# Shaping a minibinder against PilG

Our target is the pilus response regulator PilG, from Gammaproteobacteria: MSTAANFEGIKVVIIDEYKTIRRTAETLLKKAGCQVVTARDGFEGLSRIMEFQPNIIFVTIIMPRLNGYQTCILIRSNQAFKPIPVIILSSCDGLVARILSKIMGATHYMTLPFTRQELLDVIKSYVVDVKKS

We start from this minibinder of 69 residues: MIEKLKRLYKMALKILIKIFKERLKKAGKEERKEIEKEFKKELKYFFKQYAQSMKQMKELEKLRRKLSR

The predicted pose of the binder on its target:
Amino acid sequence: MSTAANFEGIKVVIIDEYKTIRRTAETLLKKAGCQVVTARDGFEGLSRIMEFQPNIIFVTIIMPRLNGYQTCILIRSNQAFKPIPVIILSSCDGLVARILSKIMGATHYMTLPFTRQELLDVIKSYVVDVKKS
Amino acid sequence: MIEKLKRLYKMALKILIKIFKERLKKAGKEERKEIEKEFKKELKYFFKQYAQSMKQMKELEKLRRKLSR
Repeated sequence: MSTAANFEGIKVVIIDEYKTIRRTAETLLKKAGCQVVTARDGFEGLSRIMEFQPNIIFVTIIMPRLNGYQTCILIRSNQAFKPIPVIILSSCDGLVARILSKIMGATHYMTLPFTRQELLDVIKSYVVDVKKS
Repeated sequence: MIEKLKRLYKMALKILIKIFKERLKKAGKEERKEIEKEFKKELKYFFKQYAQSMKQMKELEKLRRKLSR
């Protein structure tokens, strides 16, 4: 992964209950040139997705009111959002969590904590490389 | 939505059971106890997630019905 990869203008939504995770990811991605919007729960997240029209979505499994699995289902049920990559974030690395993520329509599963490089690698794989311009 | 969610959880449960049945089939005597312990742990997590998801979704559907009127 070199500085030649271009993240400029990539729109990212990050949905996580905890401010520290939202701020860390936001800081890393904005420094790389991404446009970033955050949300504290699945309801706010869905609103942000409609308004912002992101290229990629990161969502945490464990959240109050609407968990990450349900959020993923709702994203996939809307034709306008269905093709957007949805990356599930979880500190749990169990078999059920991975099965549920796949069945609920997630694109990829990442474990917490993540590094800057891991975060950028995922965006490169699912957004930059797919654009092929 | 609730019915779709139930179907997806049911599918996940079937996959989980199939995986552990295959692992137990291939397991020796010493491995079997550890596999069963892991299965119980995963099953507990599964039903916990199912219960939470059903509760959250029922509340969402209730709110949507109120707002759509």

Let's look at the site. The binder's first helix lies against a hydrophobic patch formed by PilG's I73, L95, V96, I99, L100, I103 and M104. Its second helix runs from target L95 and V96, past a more polar region made of Q70 and the loop from M63 to N67, and on to target F43.

All the structures and effects on binding described here come from a prediction model, not from laboratory measurement. Each design is made from the best design so far and compared with it.

## Helix 2 and the target's polar loop

We begin with F46→Y on the binder's second helix, which is predicted to be advantageous. Both rings rest against target V96, and the added hydroxyl shows no hydrogen bond to PilG. Elsewhere, binder K4 now reaches target I73, and binder Q49 reaches target Y69. The benefit may therefore come from a small shift in how the binder sits. We carry Y46 forward.

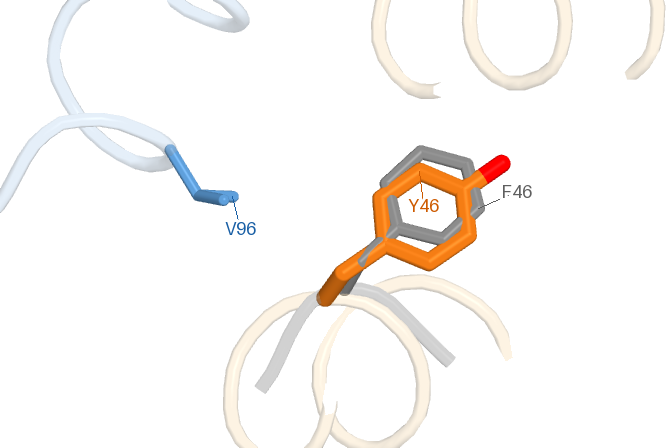
Binder F46→Y beside target V96, with the old side chain in gray, the new one in orange and the target in blue. The close-ups each come from a single predicted structure, whose polar contacts are dashed; a bond that most other predictions lack is treated as absent in the text.

Next comes Q56→R, and predicted affinity is far lower. The binder's glutamine lies against target R65 and hydrogen-bonds to the backbone of M63 and N67, as well as to the N67 side chain. With arginine, the model cannot place the binder reliably. An amide both donates and accepts hydrogen bonds, so a longer, charged group that only donates probably suits this loop poorly.

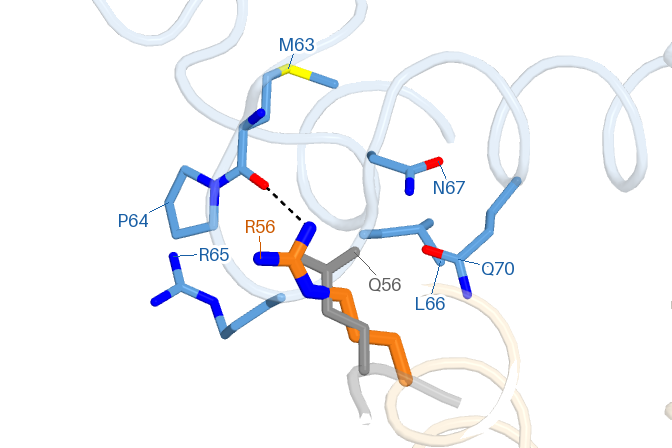
Binder Q56→R beside the target's M63 to N67 loop and Q70.

The combination K4→F + I19→L + Q56→N is computed to be unfavorable. Binder F4 loses the lysine's contact with target I73, while binder L19 still meets target L95. The shorter amide at 56 bonds to the backbone of target R65 in place of M63 and N67. Lost reach is a plausible cause, but contacts also shift elsewhere, and we cannot separate the replacements.

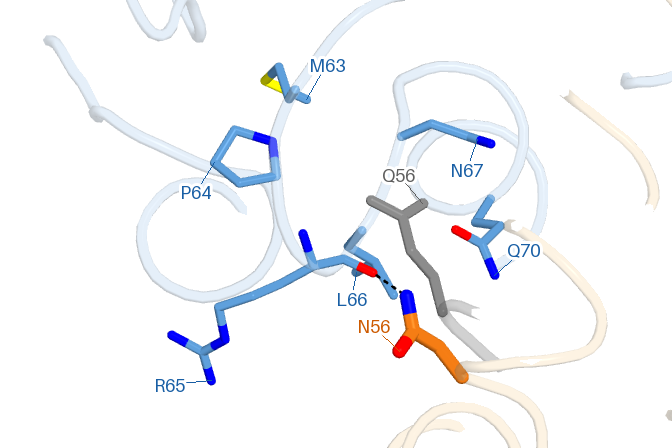
Binder Q56→N with target M63, R65, N67 and their neighbors.

## Around target L95 and V96

What about R23→V, on the first helix? Predicted affinity is lower. Neither side chain makes lasting contact with PilG, so the interface contacts don't explain this one.

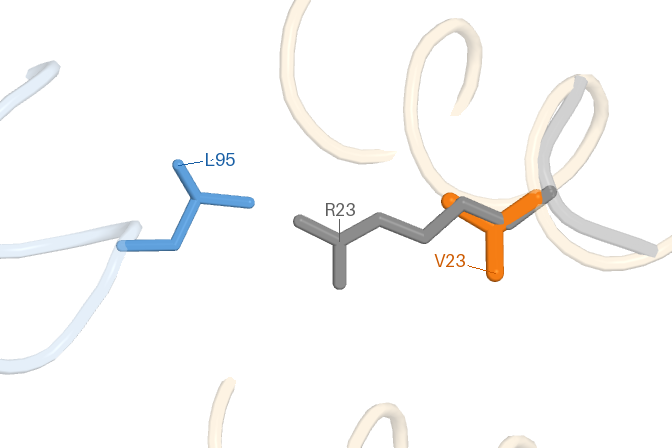
Binder R23→V, shown with target L95.

The charge reversal E42→R is predicted to be severely damaging. Binder E42 sits against target G94, L95 and V96 and hydrogen-bonds to the backbone of the latter two, whereas the arginine design has no dependable bound arrangement. A target helix begins here, and the exposed NH groups of a first turn are natural partners for a carboxylate. Arginine presumably cannot cap the helix in that way.

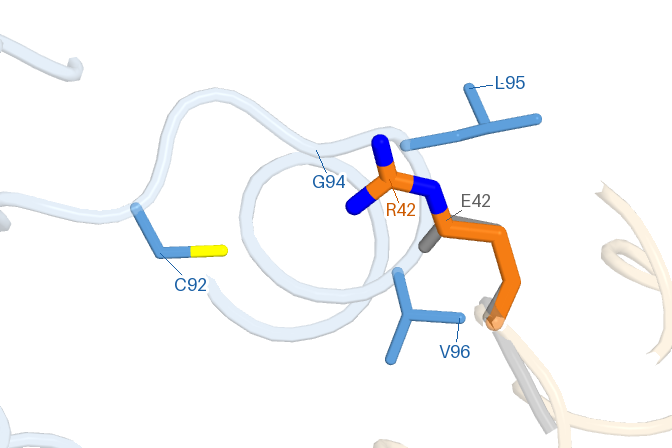
Binder E42→R laid onto the earlier design's pose, near target C92, G94, L95 and V96.

## From the I103 patch across to N67 and F43

With L8→F + A12→V + S53→T, predicted affinity is lower. Binder F8 keeps the leucine's partners, target I73, I103 and M104. Binder V12 touches target I99 as well as L100, and binder T53 keeps the hydrogen bond to target N67. However, binder I15, L16 and Q49 lose their contacts with target I103, I99 and Y69, respectively. Every replacement adds bulk, so together they may prop their neighbors away from the surface.

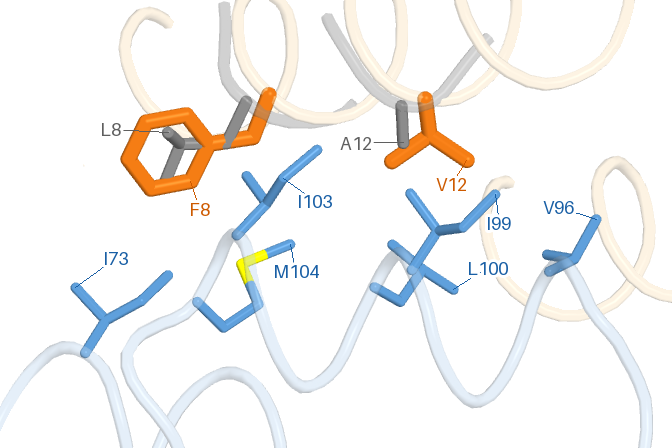
Binder L8→F + A12→V among target I73, I99, L100, I103 and M104.

Now take R23→V + Y45→L + S53→Y, which is computed to be strongly unfavorable. Beforehand, binder Y45 covers target C92, V96 and A97, and binder S53 bonds to target N67. Afterward, there is no trustworthy placement to inspect. Removing one ring and forcing another into a serine's space could both hurt, and R23→V is already unfavorable alone.

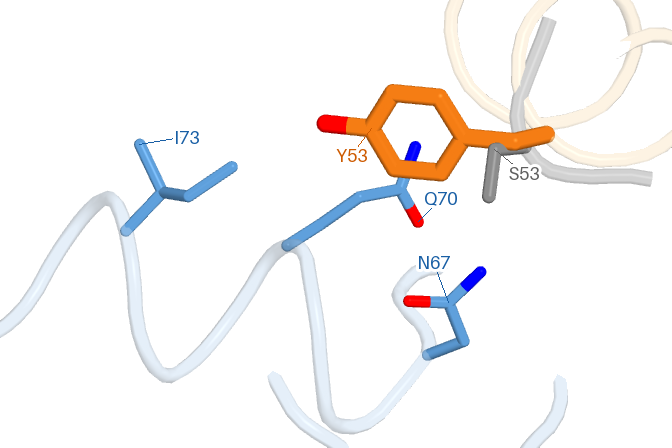
Binder S53→Y superimposed on the earlier design's pose, with target N67, Q70 and I73.

L60→I is predicted to be tolerated, with essentially no change. Either isomer leans on target F43, which suggests that this contact is not fussy about branching. We stay with leucine.

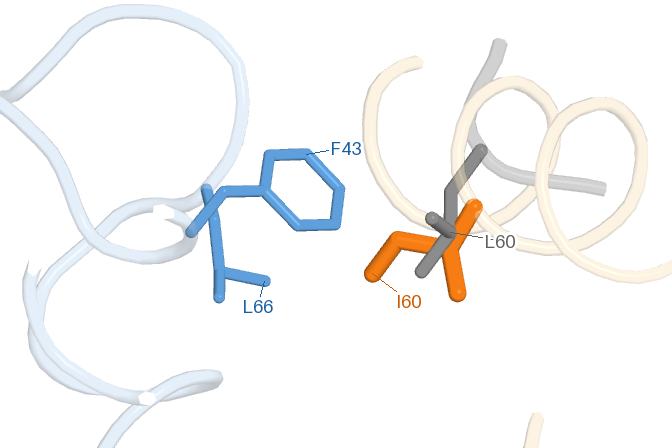
Binder L60→I next to target F43 and L66.

Back on the first helix, L8→R is predicted to be damaging. Arginine keeps the contacts with target I73, I103 and M104 and even adds a hydrogen bond to the I103 backbone. Perhaps that bond does not repay the cost of holding a broad guanidinium group against a greasy surface.

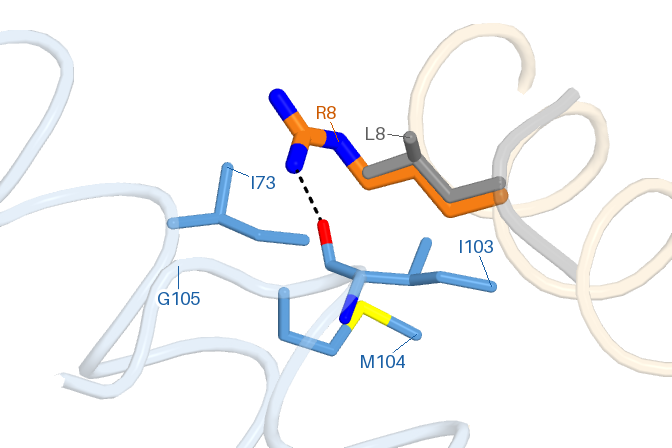
Binder L8→R with target I73, I103, M104 and G105.

For L8→K + M11→E + Q49→M, predicted affinity is higher. Binder K8 makes the same contacts that arginine does, backbone bond included, and binder E11 takes over the methionine's contact with target I103. At position 49, glutamine touches target Y69 and L100, while methionine touches Y69 and I62. Binder Y45 also gains a hydrogen bond to target Y69.

Why the contrast with arginine? Methionine may suit the nonpolar surface at target I62, or binder E11 may balance the charge of K8, one helical turn away. No design isolates either effect, and all three replacements join Y46 in the best design so far.

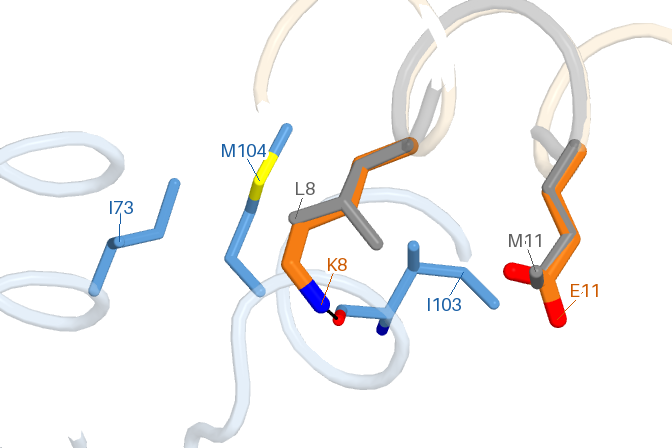
Binder L8→K + M11→E against target I73, I103 and M104.

## The Q70 region and the V96 patch

We move to L16→I + E42→G + Q56→F, a set that is computed to be unfavorable. Binder I16 keeps target V96 and I99 but lets go of L95. Glycine at 42 only grazes target V96, and binder F56 lies against target F43, R65 and L66 without hydrogen bonding. The new packing apparently fails to make up for the backbone bonds lost at both positions.

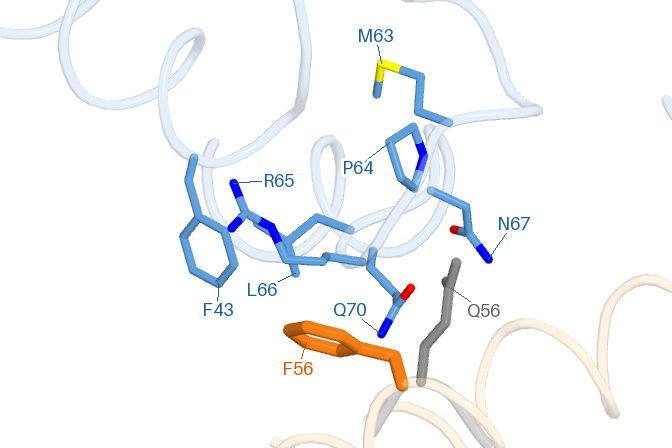
Binder Q56→F with target F43, Q70 and the M63 to N67 loop.

One residue along, M57→Q is predicted to be advantageous. Methionine simply rests against target Q70, whereas glutamine hydrogen-bonds to it. Giving a polar target residue a polar partner is the likely gain, and it comes even though binder F20 slips away from target L95. We carry Q57 forward.

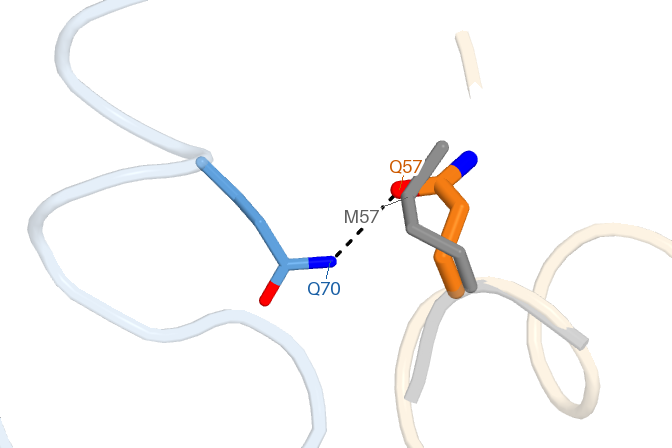
Binder M57→Q beside target Q70.

L16→F leaves predicted affinity about the same. The ring still meets target L95 and V96 but gives up the leucine's contact with I99. Extra size seems to buy nothing here, so leucine stays.

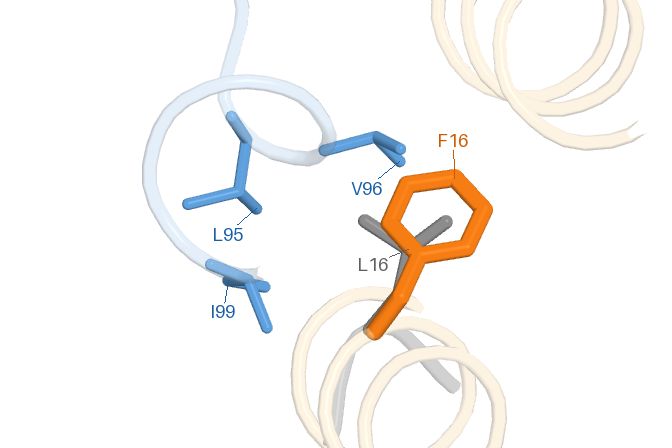
Binder L16→F with target L95, V96 and I99.

## Target Y69 and the helix from L95 to M104

Consider M1→F + Y9→H + M49→Q, which is predicted to be highly damaging. Binder F1 retains target I73 and L74, and binder H9 retains target L100 and M104, though with a smaller, more polar ring. In the best design so far, binder M49 touches target I61, I62 and Y69, but glutamine keeps only Y69. Binder Q56 also loses its bond to the target N67 backbone. This fits a useful role for methionine at 49, although the other replacements may share the blame.

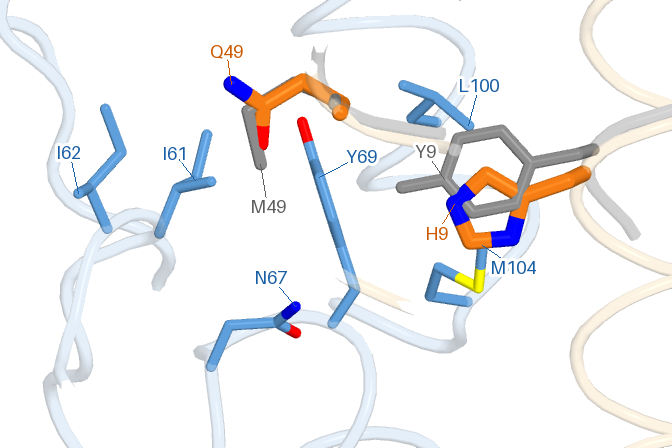
Binder M49→Q + Y9→H with target I61, I62, Y69, L100 and M104.

The set I2→L + E11→I + E36→I is predicted to be tolerated, with no clear gain, and we don't keep it. Binder positions 2 and 36 have no stable contact with PilG before or after, and position 11 touches target I103 either way. That argues against the binder depending on a charge pair between K8 and E11.

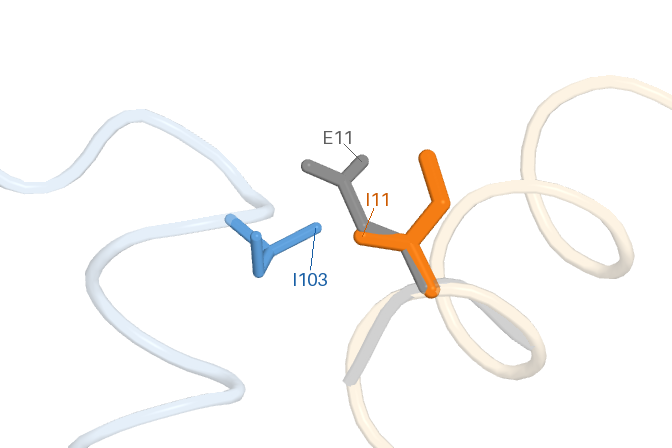
Binder E11→I next to target I103.

With E42→L, predicted affinity is much lower. Leucine still contacts target L95 and V96, but its side chain cannot hydrogen-bond to their backbone. Farther along, binder Y45 loses target C92 and its bond to Y69, and binder Q56 loses its bond to the target N67 backbone. We can infer that the glutamate helps seat the whole second helix.

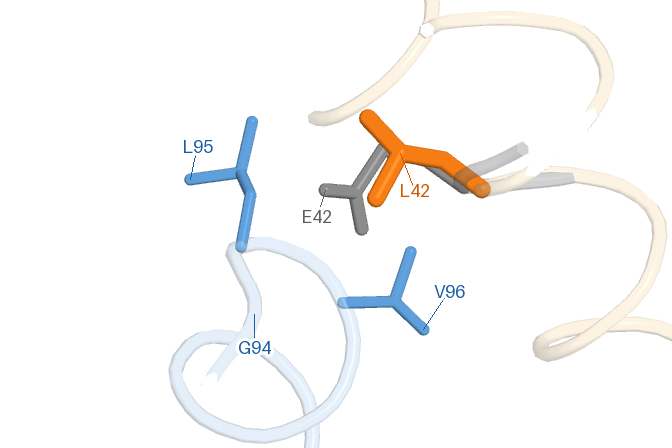
Binder E42→L at target G94, L95 and V96.

## The whole interface

The best design overall carries L8→K + M11→E + F46→Y + Q49→M + M57→Q, and its predicted affinity is far higher than that of the starting design.

Here is its sequence: MIEKLKRKYKEALKILIKIFKERLKKAGKEERKEIEKEFKKELKYYFKMYAQSMKQQKELEKLRRKLSR

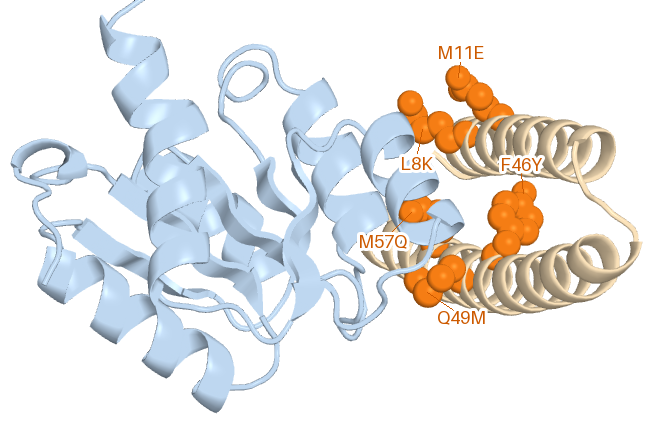
The final complex, with PilG in pale blue, the binder in pale orange and the side chains that differ from the start as orange spheres.

So what does PilG want from a binder? The predictions favor polar anchors on the second helix: a glutamate at 42 for the backbone of target L95 and V96, and a glutamine at 56 for target M63 and N67. Every design that replaces either one is computed to be unfavorable. They also favor glutamine at 57, facing target Q70, and tyrosine at 46, over target V96. On the less direct evidence of combined replacements, they favor methionine at 49 against target I61, I62 and Y69, along with the binder's tyrosine at 45 and small serine at 53.

On the first helix, the favored design covers the hydrophobic patch with binder L5, Y9, A12, I15, L16 and I19, while its K8 reaches the backbone of target I103. Binder positions 11, 16 and 60 each accept the hydrophobic alternative tried. The predictions argue against arginine at 8, 42 or 56, valine at 23, and added bulk at 8, 12 and 53 together. Above all, they favor keeping the hydrogen bonds from positions 42 and 56 to the target's backbone over trading them for hydrophobic contact.